The target was a DUF1090 family protein from Alteromonas, or possibly one domain of it. Its sequence was: MNKTTISLFLFLVSTTTLAKDSFTPSDYACAGIEKRIDHINSRMRAGYSTKEGERLKQELRALKKQRDMCKKKGFAV

The starting design was a helical minibinder of 75 residues: LEEIKRVLRSLASRFDSAEQAKIDLEKIQIEYAGSSPEIVDKADDLITELTKEQNSLLNAYAAAEEIEKELKALQ

The site lay mostly on the target's helices, where basic R36, R43, K51 and R55 were mixed with acidic E52 and E59 and the rings of Y28 and H39. Every structure here was computed and every binding outcome inferred from those structures, with nothing measured. Each step edited the best design so far, called the parent. Residues below belong to the binder unless marked as the target's.

With I47→L/E65→Y, both in helix 2, predicted binding was comparable to the start. Leucine rested against target R55 as isoleucine had, suggesting that either could fill that space. E65 had only grazed target S26 and Y28, and tyrosine found no lasting partner. Neither edit was kept.

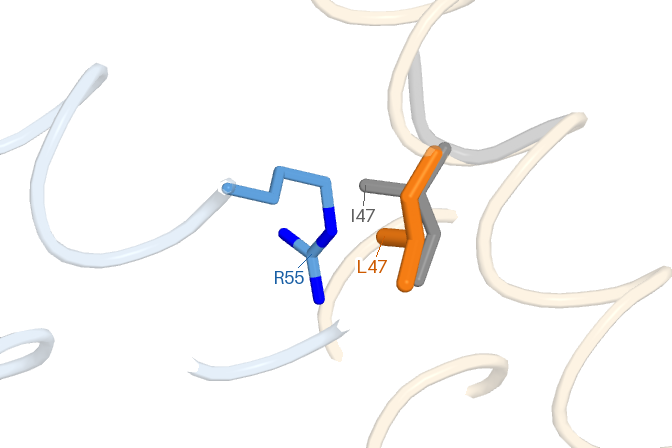
I47→L is shown beside target R55, with the old side chain gray, the new one orange and the target's residues blue. Only one of the repeated predictions is pictured each time, with dashes for its possible hydrogen bonds; a bond that most other predictions lack is treated as absent in the text.

Applied to the parent, A12→L/I47→L was predicted to disfavor binding and was dropped. A12, in helix 1, had nestled against target Y28, and the variant could not be placed reliably. Since L47 had just been tolerated, suspicion fell on a poor fit of the branched leucine at position 12.

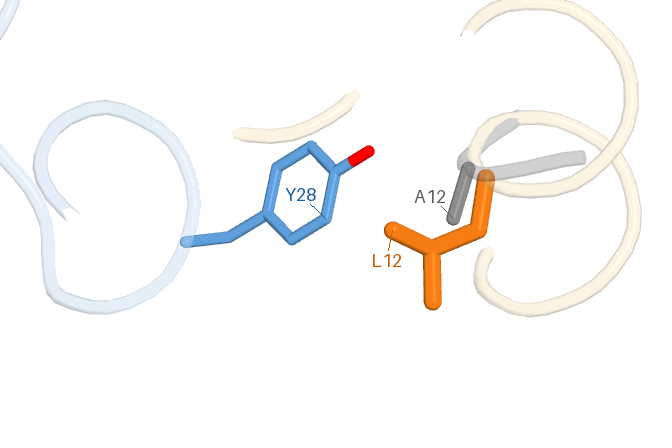
A12→L is shown near target Y28, with the variant laid onto the parent's pose.

The mutant D44→E/E65→S was classed as neutral for predicted affinity, leaving the parent unchanged. In helix 2, the longer E44 kept the salt bridge to target R55 and reached target K51 and E52, while S65 made no stable contact. E26 also paired with target R55, and Q29 hydrogen-bonded to target E52. Repulsion between E44 and target E52 may have offset these additions.

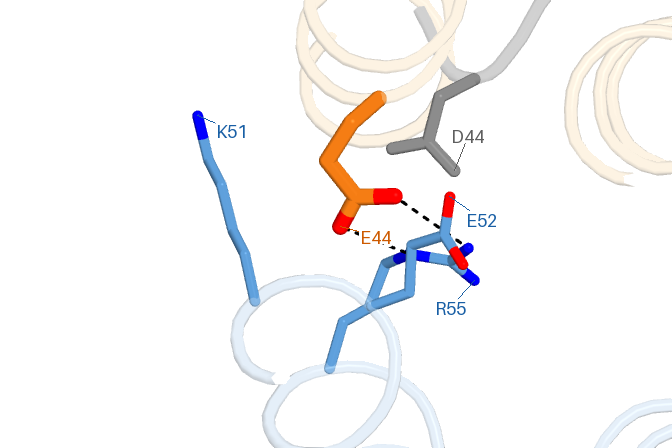
D44→E is shown with target K51, E52 and R55.

The predicted outcome of E26→Y/Q29→Y was a loss of binding, and the pair was discarded. In helix 1, E26 had hydrogen-bonded to target H39 and lain against target R43, while Q29 had skimmed target E52 and R55. No dependable complex emerged, perhaps because of the lost acid or the bulk of two rings.

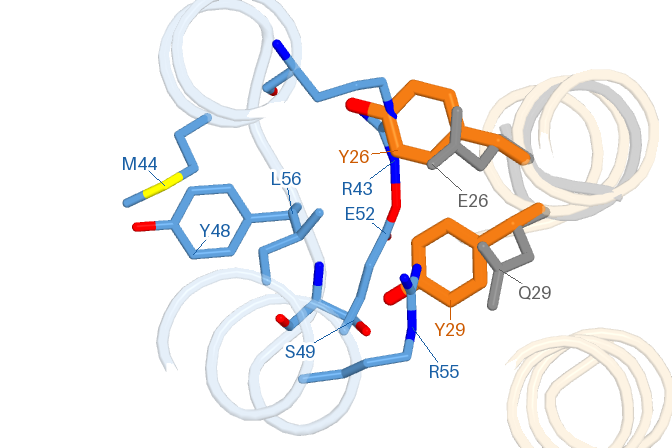
E26→Y/Q29→Y is overlaid on the parent's pose among target residues including R43, E52 and R55.

When D41→G/T51→K was made in helix 2, binding was expected to be poorer, so the parent stood. D41 had formed a salt bridge with target K51, and T51 had brushed target E59. The variant's placement was uncertain. Glycine removed the acid and may have loosened the helix, but its effect was not separated from the lysine's.

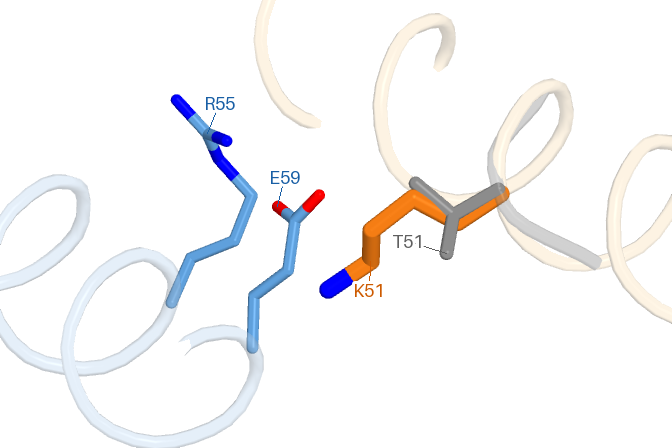
T51→K is overlaid on the parent's pose beside target R55 and E59.

Introduced into the parent, E31→K/K52→A was binding-neutral in the prediction and was not retained. Neither position 31 in helix 1 nor position 52 in helix 2 engaged the target steadily before or after, which probably explained why the charge changes mattered little.

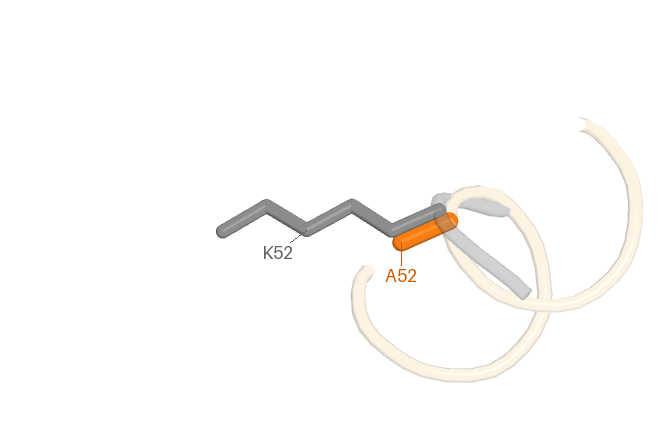
K52→A is shown with no target residue close enough to draw.

The mutant K22→N/Q29→Y was computed to be affinity-reducing and was set aside. It gave up the lysine in helix 1 that had paired with target E59, and no convincing binding mode remained. Both variants carrying Y29 had now fared badly, casting doubt on a large ring there, although it was never tested alone.

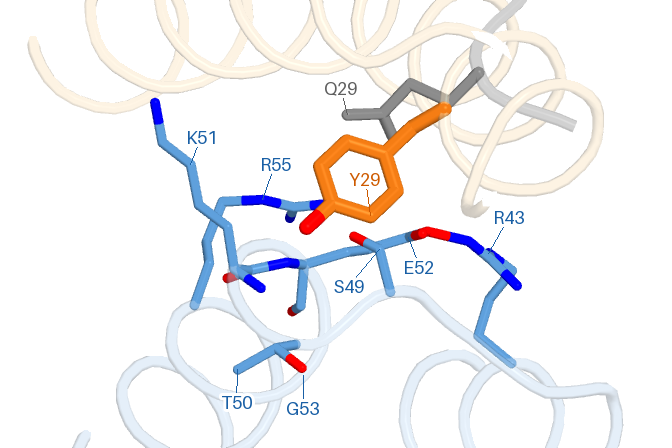
Q29→Y is overlaid on the parent's pose near target residues including R43, K51, E52 and R55.

The outcome of F15→R/K22→M was no real change in predicted binding, and the parent stayed. In helix 1, F15 had lightly touched target Y28 and R36. Arginine leaned on that tyrosine but came near the like charge of target R36, and L58 gained contact with target F23. M22 lost the salt bridge to target E59, which suggested that this bridge was dispensable or could be compensated.

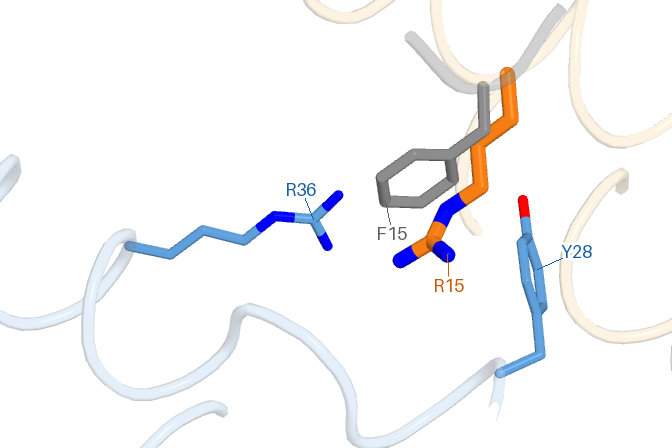
F15→R is shown with target Y28 and R36.

With A12→R/N59→Q, binding was expected to be comparable, and neither edit was adopted. R12 kept the contact with target Y28 and added a backbone hydrogen bond, so size alone could not explain the earlier leucine result. In helix 2, Q59 only grazed target T16, A19 and S22, much as asparagine had grazed target K20, S22 and T24.

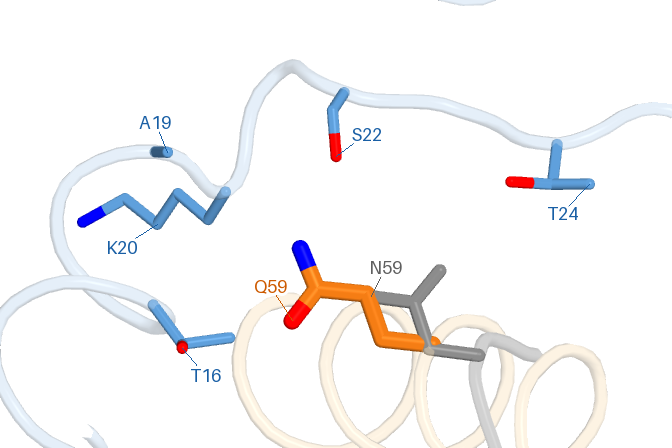
N59→Q is shown with target T16, A19, K20, S22 and T24.

Applied to the parent, E19→W/I47→W disfavored modelled binding and was rejected. E19, in helix 1, had just reached target R36, and I47 had sat against target R55. The variant had no trustworthy pose. Tryptophan may have overfilled a space that accepted isoleucine and leucine, though either edit could have been responsible.

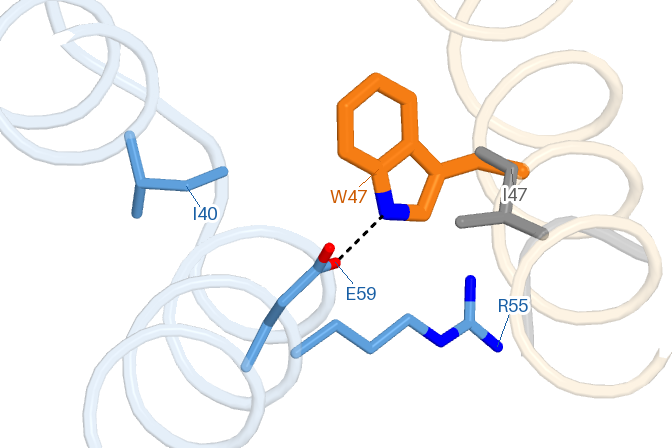
I47→W is shown with target I40, R55 and E59.

The mutant L46→A/N59→Q was predicted to be affinity-enhancing and became the parent. Q59 now hydrogen-bonded to the backbone of target S22, in a loop, and Q29 bonded to target E52. Position 46, in helix 2, made no steady contact in either form. Because Q59 had brought no gain alongside R12, its value, if any, seemed to depend on context.

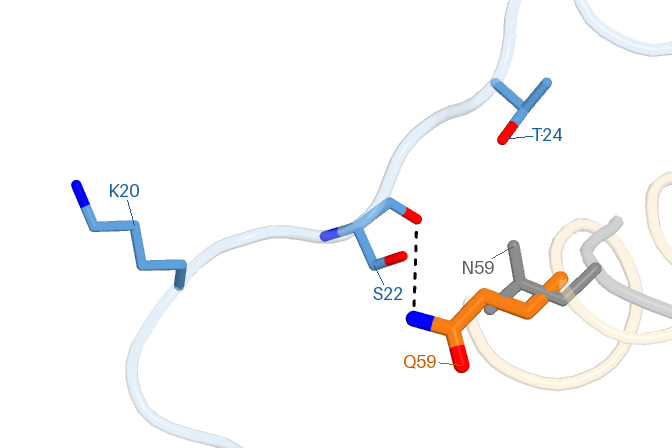
N59→Q is shown with target K20, S22 and T24.

The outcome of E19→F/D44→E was a gain in predicted binding, and both edits were carried forward. Phenylalanine lay against target R36 and H39, where glutamate had hardly made contact, and E44 preserved the bridge to target R55. E26 gained its own bridge to that arginine and Q29 bonded to target R43, while A62 left target T24. E44 had earlier been part of a neutral pair, making the ring the likelier, though unproven, contributor.

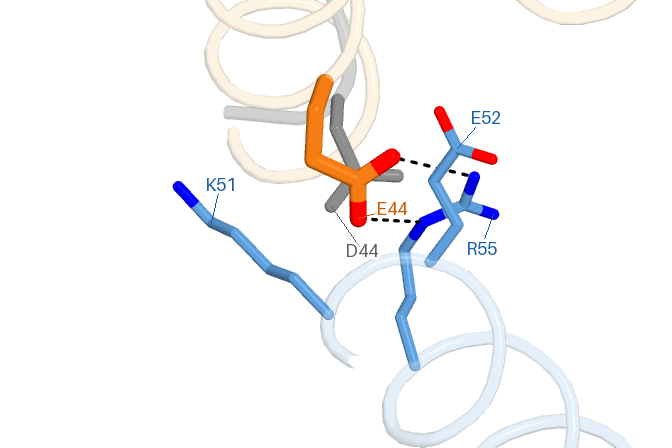
D44→E is shown beside target K51, E52 and R55.

When Q29→K/I30→G was made, binding was expected to be far poorer, and the parent was retained. Q29 had hydrogen-bonded to target R43, and I30 had covered target R43 and A46. The variant could not be positioned with confidence. Plausibly, lysine was repelled by the arginine, while glycine removed nonpolar surface and weakened helix 1.

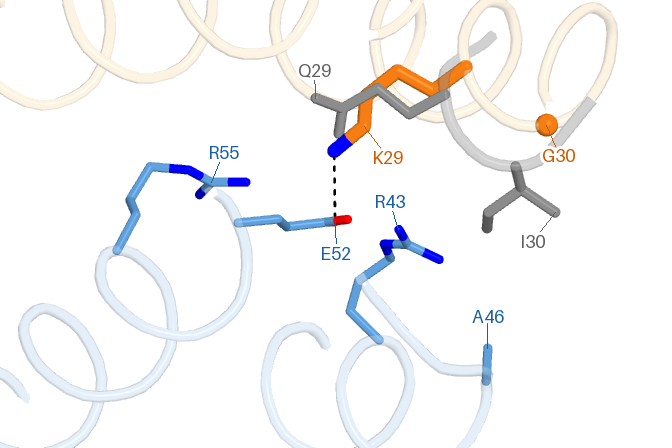
Q29→K/I30→G is shown with target R43, A46, E52 and R55.

Added to the parent, V7→I/K52→A favored predicted binding and was kept. Neither position 7 in helix 1 nor position 52 held a lasting contact with the target before or after, so the contacts did not explain the gain.

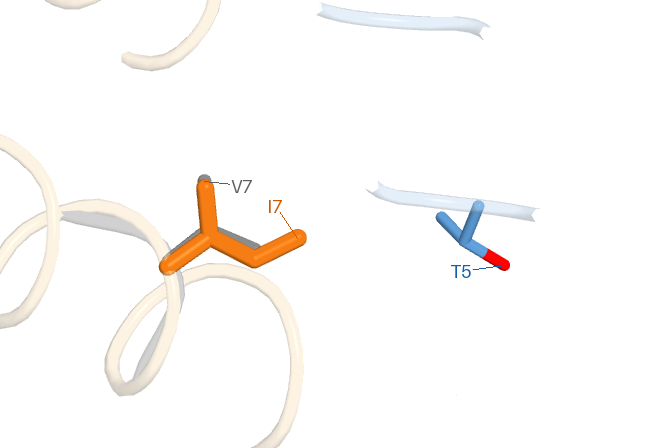
V7→I is shown near target T5, with the old binder laid onto the new pose.

The mutant E26→D/A63→K was computed to be affinity-enhancing and took over as parent. The shorter acid kept the hydrogen bond to target H39, but its salt bridge moved from target R55 to target R43. Q29 traded a hydrogen bond with target E52 for one with target R55. Aspartate may have matched the local spacing better, though an indirect effect of K63, which made no steady contact from helix 2, remained possible.

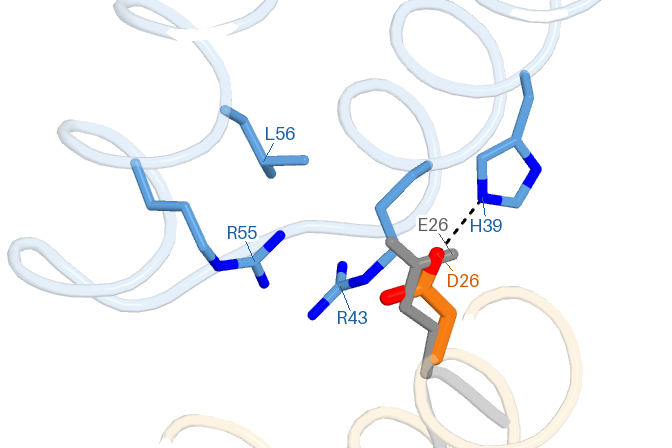
E26→D is shown with target H39, R43, R55 and L56.

The predicted outcome of L58→Y/E65→L was a large loss of binding, and the pair was dropped. In helix 2, L58 had fitted against the hydrophobic patch of target F23, Y28 and A29, whereas E65 had merely skimmed target S26. No reliable pose survived. The larger, more polar tyrosine may have fitted that patch poorly, but L65 could not be cleared.

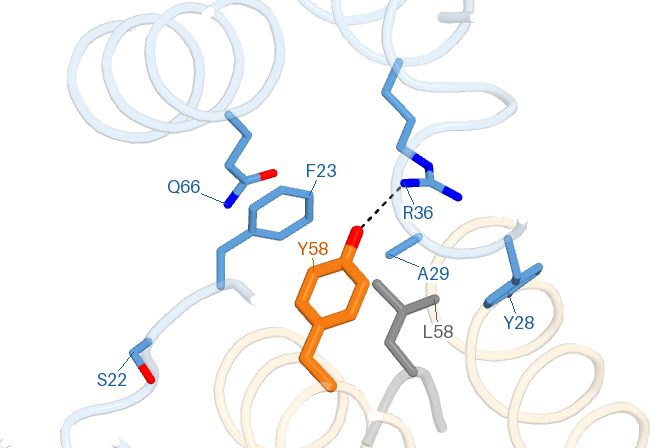
L58→Y is shown among target residues including F23, Y28 and A29.

With F19→D/E65→L, binding was expected to be far poorer, and neither edit was kept. F19 had spread across target K35, R36 and H39. Aspartate replaced that coverage with a salt bridge to target R36, and new contacts from F15 and D16 to target Y28 did not rescue the design. Packing appeared more valuable here than charge pairing. However, L65, which still only brushed target S26, was shared with the previous large loss and may have contributed.

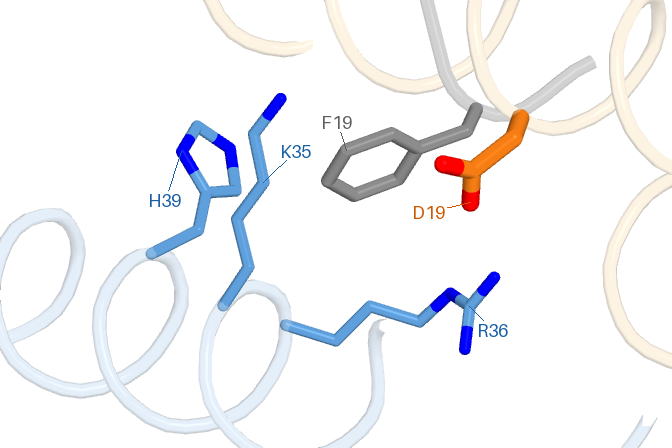
F19→D is shown with target K35, R36 and H39.

Applied to the parent, L11→I/T48→V was predicted to favor binding and was adopted. Position 11, in helix 1, still had no stable contact. In helix 2, valine replaced threonine's hydroxyl with a methyl group and touched target R55 just as lightly. The contacts offered no clear reason for the improvement.

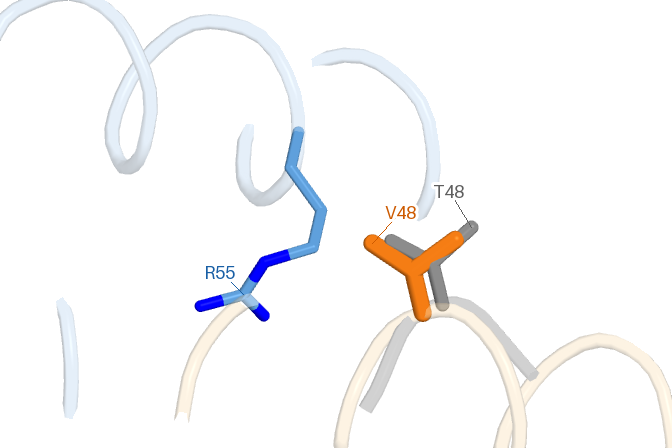
T48→V is shown beside target R55.

The best design overall carried V7→I/L11→I/E19→F/E26→D/D44→E/L46→A/T48→V/K52→A/N59→Q/A63→K. It was predicted to bind far better than the start, with a confidently modelled interface. Its sequence was: LEEIKRILRSIASRFDSAFQAKIDLDKIQIEYAGSSPEIVDKAEDAIVELTAEQNSLLQAYAKAEEIEKELKALQ

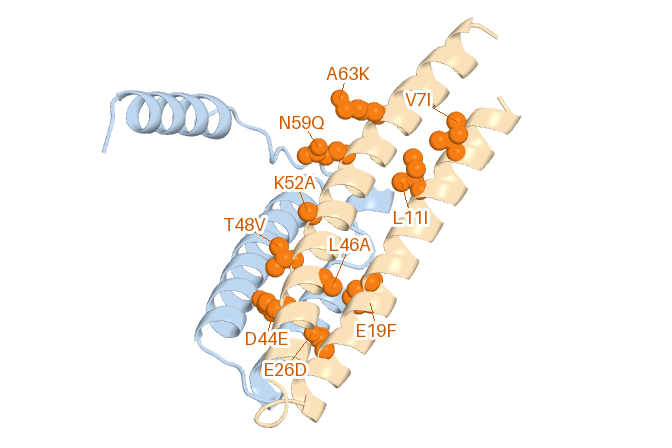
The final complex is shown with the target pale blue, the binder pale orange and the side chains that differ from the start as orange spheres.

Taken together, the predictions favored a binder that both covered the target's basic side chains and paired with their charges. On helix 1, this meant phenylalanine at 19 across target K35, R36 and H39, a short acid at 26 for target H39 and R43, a neutral amide at 29 bonding to target R43, and an aliphatic residue at 30 against target R43 and A46. On helix 2, it meant an acid at 44 and a medium aliphatic residue at 47, both on target R55. Around target Y28, L58 and Y61 packed together with A12 from helix 1. The bridge from K22 to target E59 persisted but looked replaceable, and some gains came from positions with little or no contact.

The predictions disfavored designs with large rings at 26, 29, 47 or 58, glycine at 30 or 41, lysine at 29 or 51, aspartate or tryptophan at 19, or leucine at 12 or 65. All of these were tried in pairs, so each stood as a caution rather than an established cause.